# A nanobody against a nuclear transport factor 2 family protein

The surface that the nanobody covers is a patch of methionines and aromatic rings, drawn from strands, helices and loops and bordered by charged side chains. It belongs to a nuclear transport factor 2 family protein from a Gammaproteobacteria bacterium. All structures and binding effects described here are computed, not measured.

Target sequence: MSRTSDIAEVRSIIEKYIQGSGTGDAELLRSIFHKDAVMMGAMGDDSMEGTPEPFFKMVDDAPPLLDSGADYLAEIVDIQVFGKAAIATLSEEGFFGMGFVDSFHLLNTDGEWKITSKVFNRD

Starting nanobody: EVKLVESGGGLVQPGGSLRLSCAASGSTFSIVVMGWYRQTPGKQRDLVADIYYNGATRYGDSVKGRFTISRDNTKNTVYLQMNSLKPEDTAVYYCYGRKLFGKEYWGQGTQVTVSS

Here is the predicted structure of the unmutated complex.
């Protein structure tokens, strides 16, 4: 398996993250996160610590972001693969009117890439 | 710490109107959802309406078309305009706030009574 192929697979996972966030598809988001994943981040002086479940619930509860047009935009900034581990960085704008930079760690287990952590900062 | 303070409840005749307000204070930077739930004795709190930071709204089926929610992000304040009130709208109305991916906050509630 080439590193180029692994980069494409990791990119596909992050693209599903973007799709799930924009279309309000919490089940798609659950499918790309590891069952033991952690999610942490900063929002000014506030911090969020825990699992991705509050993020999934927010996406599930809310009207889909893309129903109002091109309000949600995201760009993959970087992907690096180290054997069965990877990192990725995403820039988001318009996530409920807010901007974020997200850092992901991913792990390949039994041929599947999953997000094992997300650390974010709200702009 | 977030504190939610409601105002505007009271007694009104059927067909009347009330306007509820709720101001959030404290660490409000990450509050993404603000809104209102209501509760009658012996029942769970039901969504009346909420509004997201980007302006997206949700309404309970029984109030759609009669109630209008709005927010002022610069004042961290949410408003509920309640028109065409019915006796079925009698309840304690709780202001609700939720931080992005995080904690929920509740006001102490304000009584709305619709009675002839």

Residues are numbered sequentially along each chain, without an antibody numbering scheme. In the starting model, CDR3 sets L100 and F101 into the hydrophobic patch. CDR1 lies near the target's M43, D46 and R122, and CDR2 covers its P63 and F96. Each mutant is made from, and compared with, the best design so far, initially the starting nanobody.

## The CDR1 and CDR2 contacts

If we introduce F to Q at position 29, V to R at 32, N to R at 54 and R to V at 98, we see far looser predicted binding. The mutant cannot be placed reliably on the target. Binder V32 lay against the target's M58, F96 and M98, a greasy setting that probably suits arginine poorly, though any of the edits could contribute.

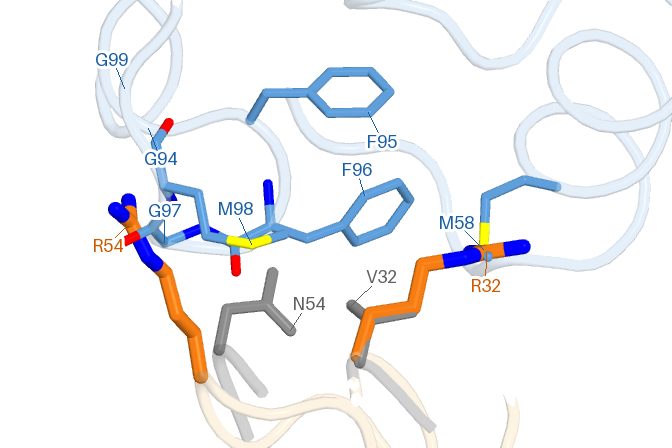
N to R at 54 and V to R at 32, overlaid on the earlier pose near target M58, F96 and M98, with old side chains gray, new ones orange and target residues blue. Dashes in these pictures mark polar contacts in a single prediction; the text goes by what most predictions agree on, which may be fewer bonds.

If S to G at position 27 and Y to N at 52 are applied, predicted binding drops sharply, again without a dependable pose. Binder S27 only grazed the target's D46, whereas Y52 covered its A62, P63 and F96. Losing that ring is the likelier cause.

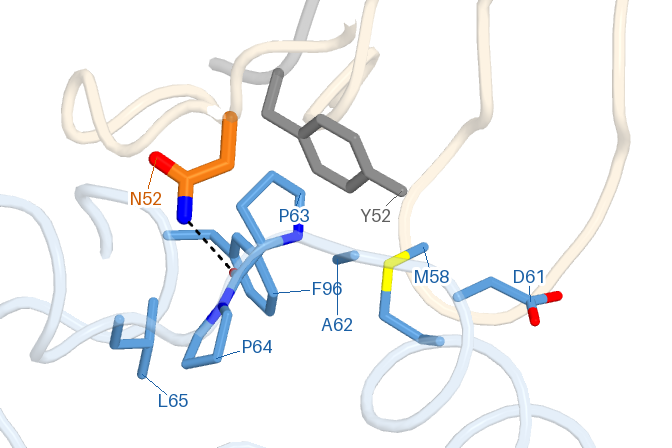
Y to N at 52, beside target A62, P63 and F96.

For binding, the combination of V to I at position 32, Y to L at 52, R to K at 58 and K to S at 99 is predicted to be detrimental. Isoleucine keeps valine's partners, but leucine retains only the target's F96. The binder's K58 finds no lasting partner, and the salt bridges from its K99 and R98 to the target's D46 and D61 disappear.

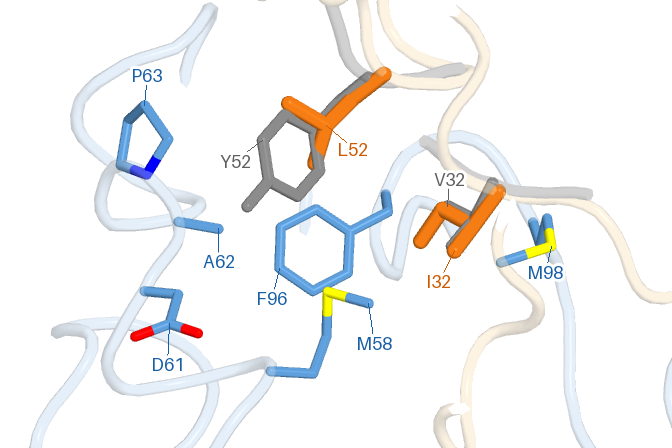
V to I at 32 and Y to L at 52, near target M58, P63 and F96.

After S to F at position 30, V to F at 32, Y to W at 52 and Y to T at 53, predicted affinity is lower. The new rings at 32 and 52 keep the old contacts, and T53 hydrogen-bonds to the backbone of target F96. However, F30 cannot replace serine's hydrogen bond to target D46, and binder F29 loses its backbone bond to target R122, suggesting that CDR1 is less well anchored.

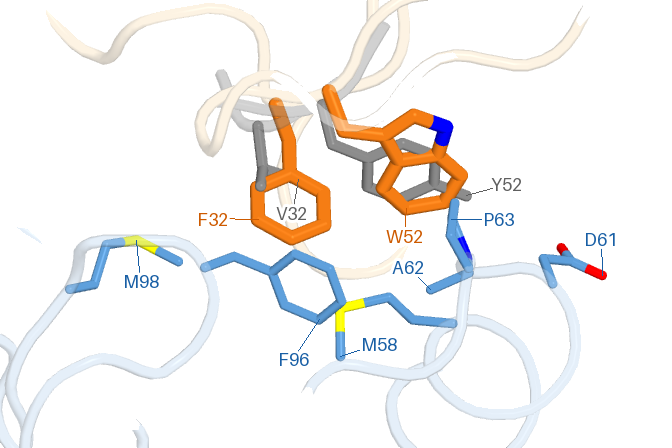
Y to W at 52 and V to F at 32, near target M58, P63 and F96.

## CDR3 and its charged neighbours

With N to V at position 54 and K to L at 99, we see far looser predicted binding. Valine still meets the target's F96, but leucine cannot form the salt bridge to its D46. Binder F29 also leaves the target's M43 and G44, so that bridge may help to seat nearby CDR1.

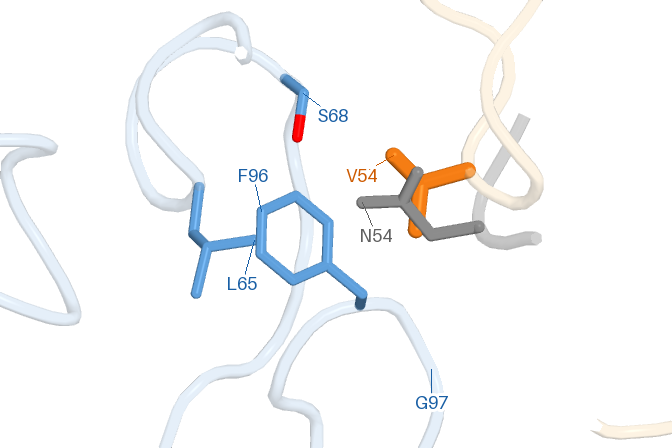
N to V at 54, near target F96 and G97.

If Y to V at position 52, R to W at 98, L to Q at 100 and G to L at 102 are applied, predicted binding falls steeply. Binder L100 nestled among the target's M43, M98 and F100, whereas polar glutamine hydrogen-bonds to its D46 instead. Tryptophan gives up the salt bridge to target D61. The nanobody shifts, and new contacts at 102 apparently do not compensate.

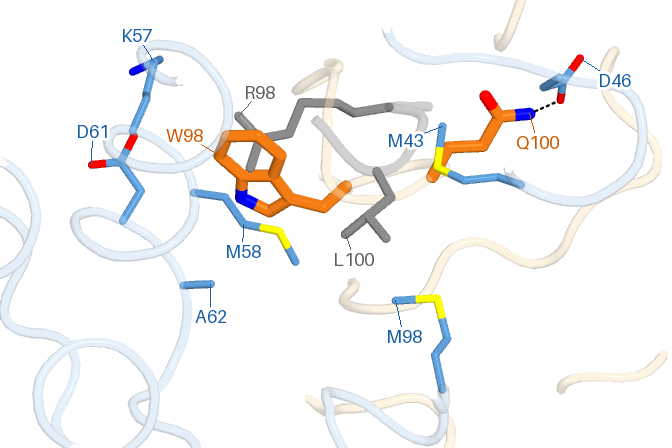
L to Q at 100 and R to W at 98, near target M43, D46 and M58.

As far as binding goes, making Y to G at position 52, A to G at 56, R to Y at 98 and F to T at 101 is predicted to be detrimental. Binder F101 filled a pocket lined by the target's M39, P54, F55, M58, F95 and F120, and the much smaller threonine only skims its edge. Both glycines also relinquish the target's P63.

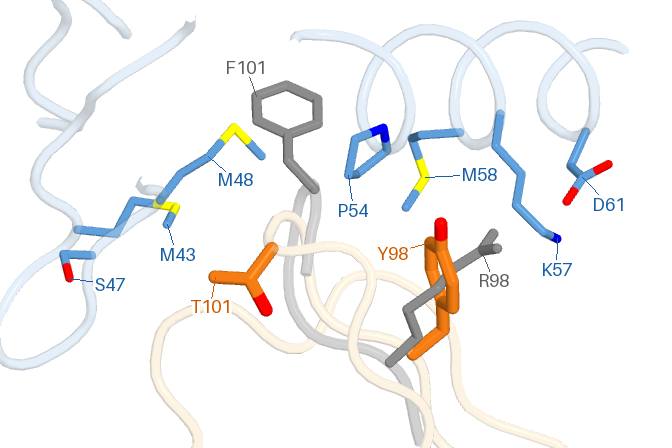
F to T at 101 and R to Y at 98, near target M48, P54 and M58.

## The edges at target F96 and R122

After S to R at position 30, Y to I at 52, N to M at 54 and R to I at 58, predicted affinity is far lower, and no trustworthy pose emerges. The edits remove the ring over the target's P63 and the side chains that hydrogen-bonded to its D46 and D61. Their separate costs are unknown.

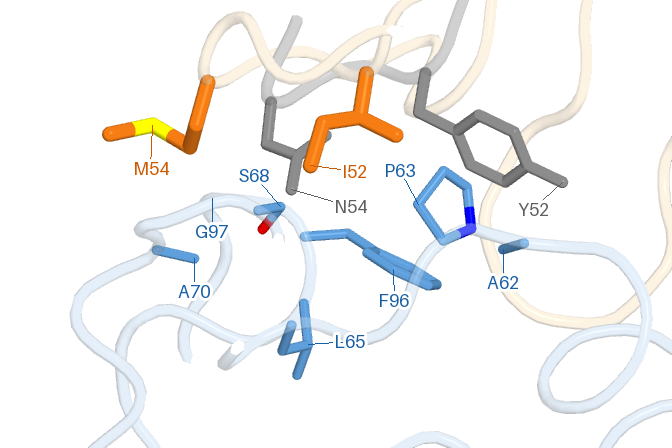
Y to I at 52 and N to M at 54, near target P63 and F96.

If we introduce F to Y at position 29, Y to D at 52, Y to E at 53 and R to V at 98, we see looser predicted binding. Binder E53 gains a salt bridge to target R122, but Y29 loses its backbone bond there. Positions 32, 52 and 54 all part from target F96, and this lost nonpolar contact plausibly outweighs the new charge pair.

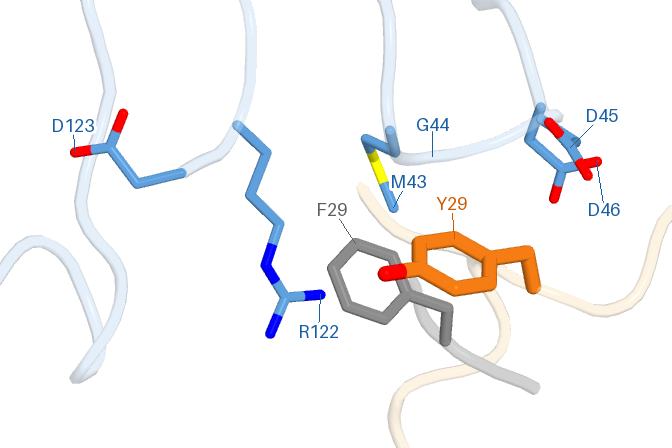
F to Y at 29, near target M43, G44 and R122.

If V to Y at position 32 and Y to R at 53 are applied, predicted binding goes up, and this mutant becomes the best design so far. Tyrosine offers the target's M58 and F96 a broader face than valine, though it gives up M98. Arginine lies along the target's F96 and M98, despite the like charge of R122 nearby. Binder R98 loses both its bridge to target D61 and its unfavorable proximity to target K57. Better nonpolar packing may explain the gain, but neither edit is tested alone.

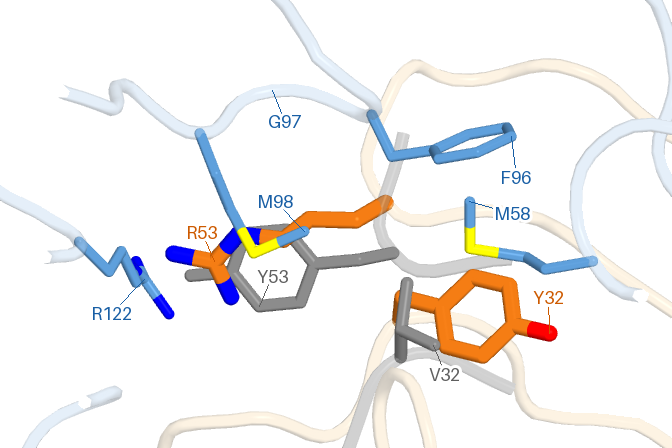
Y to R at 53 and V to Y at 32, near target M58, F96, M98 and R122.

For binding, pairing S to T at position 30 with Y to E at 32 is predicted to be strongly detrimental. The model finds no convincing placement. Threonine preserves serine's hydroxyl, so suspicion falls on glutamate, which would put a charge against the target's M58 and F96.

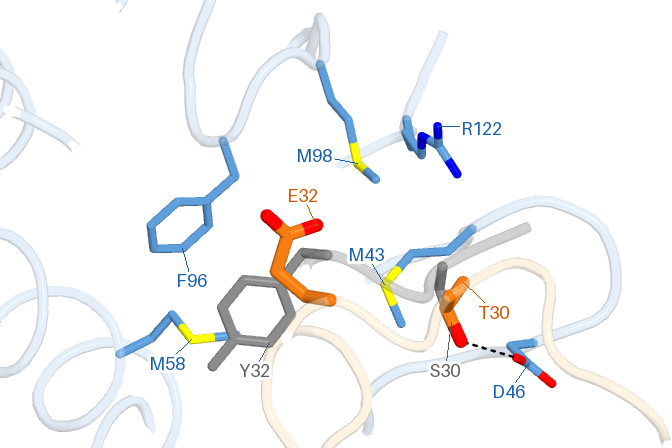
S to T at 30 and Y to E at 32, near target D46, M58 and F96.

After F to Y at position 29 and Y to K at 52, predicted affinity is far lower, and the pose is again uncertain. The first edit adds only a hydroxyl beside the target's M43 and G44. The second, probably the costlier, puts a flexible, charged chain where a ring covered its P63 and F96.

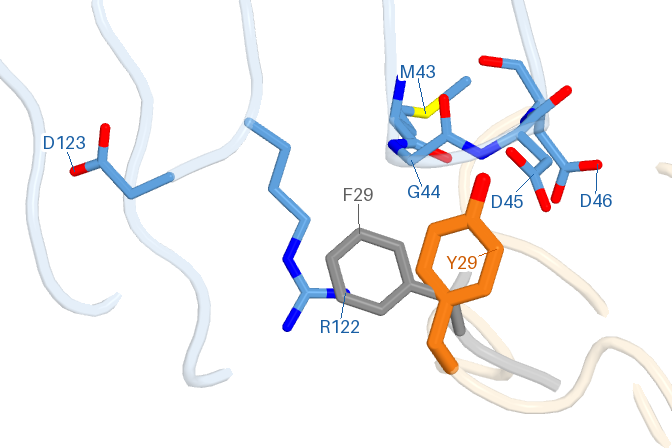
F to Y at 29, overlaid on the earlier pose near target M43, G44 and R122.

## The hydrophobic pocket and its rim

If we introduce L to M at position 100 and F to Y at 101, we see tighter predicted binding, and both edits are carried forward. Methionine keeps leucine's partners and also reaches the target's F95, perhaps because its unbranched chain adapts better. Tyrosine holds the pocket and regains the target's P54, which phenylalanine no longer reached.

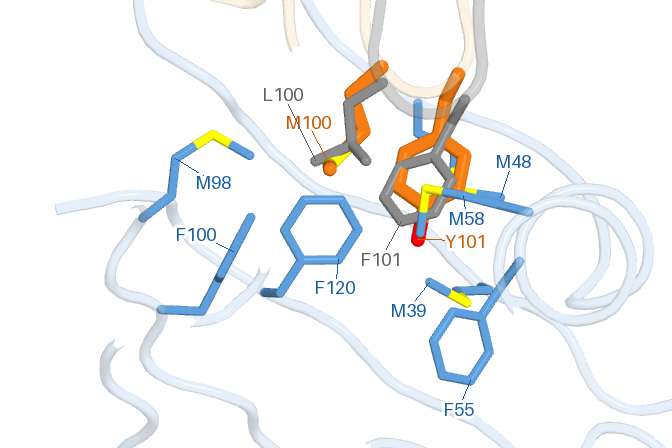
F to Y at 101 and L to M at 100, among target M39, F55, M58 and F100.

If F to Q at position 29, S to T at 30, R to K at 58 and R to K at 98 are applied, predicted binding rises, giving a new best design so far. Binder Q29 sheds the ring's contacts but keeps the backbone bond to target R122. T30 retains the hydrogen bond to target D46 and now also rests against it, while binder M100 extends to target F96. K58 preserves arginine's contacts, and position 98 stays disengaged. The edits at 29, 30 and 58 each appeared in poorer mutants, so their effect evidently depends on context or was masked.

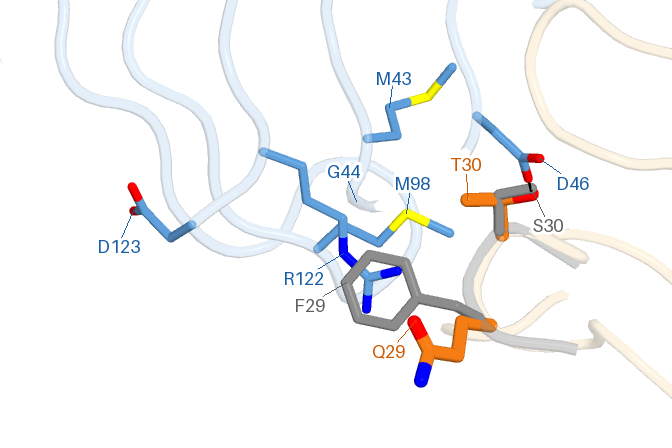
S to T at 30 and F to Q at 29, near target M43, D46 and R122.

As far as binding goes, T to S at position 30 with A to K at 56 is predicted to be detrimental. Lysine adds hydrogen bonds to the backbone of the target's D67 and S68. Serine still bonds to target D46 but no longer fits closely against it or M43, so threonine's methyl group may be worth more than those peripheral bonds.

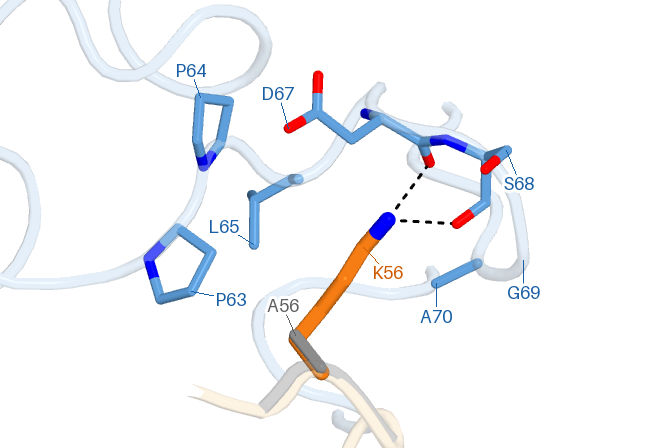
A to K at 56, near target P63, D67 and S68.

After T to W at position 30, Y to I at 32, A to I at 56 and K to E at 58, predicted affinity is far lower. Tryptophan adds contacts around the target's M43 and R122, but binder positions 32, 53 and 100 all lose target F96. Glutamate cannot donate lysine's hydrogen bond to the backbone of target D61, and may be repelled by that acidic residue.

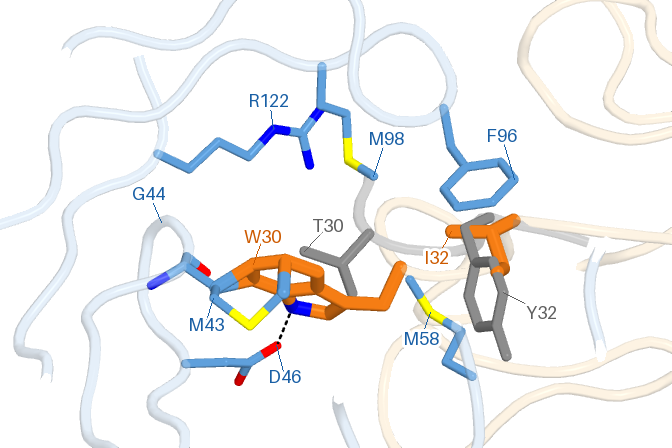
T to W at 30 and Y to I at 32, near target M43, D46 and F96.

With Y to F at position 32 and Y to H at 101, we see far looser predicted binding. Histidine, smaller and more polar, keeps only the target's M48 from the pocket lining, which probably explains much of the loss. Binder F32 and M100 also lose target F96.

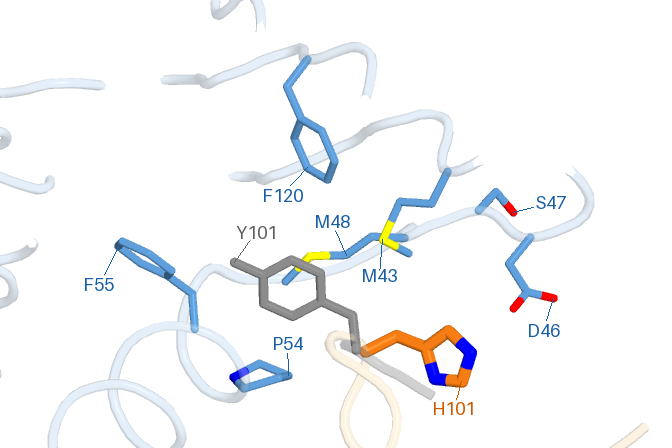
Y to H at 101, near target M48, F55 and F120.

If T to S at position 30, Y to F at 52, M to L at 100 and Y to F at 101 are applied, predicted binding goes down. Binder F52 keeps tyrosine's contacts, while the other edits restore starting residues. Leucine no longer reaches the target's F96, nor F101 its P54, and S30 fits less closely against its D46. Small packing losses seem to accumulate.

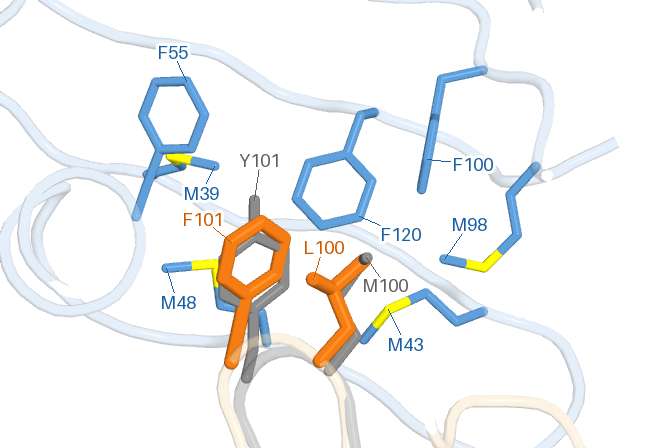
Y to F at 101 and M to L at 100, among target M39, F55, M98 and F100.

## What the target asks of a binder

The best design overall carries Q29, T30, Y32, R53, K58, K98, M100 and Y101. Its interface is modelled with confidence, and its predicted binding is far better than the starting nanobody's.

Final nanobody: EVKLVESGGGLVQPGGSLRLSCAASGSTQTIYVMGWYRQTPGKQRDLVADIYRNGATKYGDSVKGRFTISRDNTKNTVYLQMNSLKPEDTAVYYCYGKKMYGKEYWGQGTQVTVSS

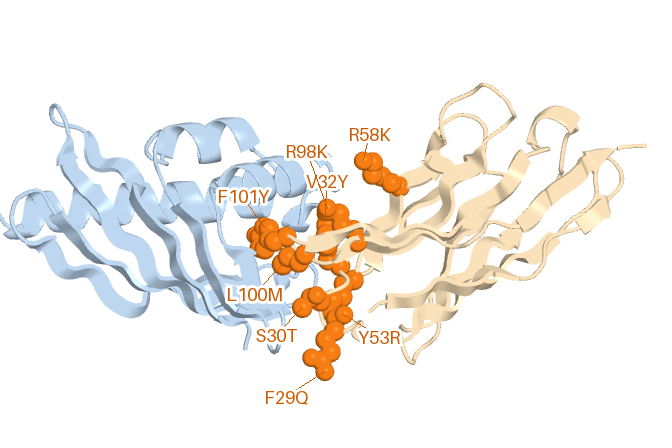
The final complex, with the target pale blue, the binder pale orange and side chains that differ from the start as orange spheres.

Because edits always come in groups, preferences at single positions remain inferences. At the centre, the predictions favor a flexible hydrophobic chain at binder position 100 and a six-membered aromatic ring at 101, best supplied by methionine and tyrosine. They also favor covering the target's F96 with binder Y32, Y52 and R53. Every mutant that replaces Y52 fares worse.

At the rim, the predictions favor threonine at 30 and lysine at 99 to engage the target's D46, and a basic side chain at 58 to bond to the backbone of its D61. Position 29 can do without a ring while its backbone reaches target R122, and position 98 needs no salt bridge. They disfavor charges at 32 or 52, small or strongly polar residues at 100 or 101, and peripheral bonds gained at the expense of central packing.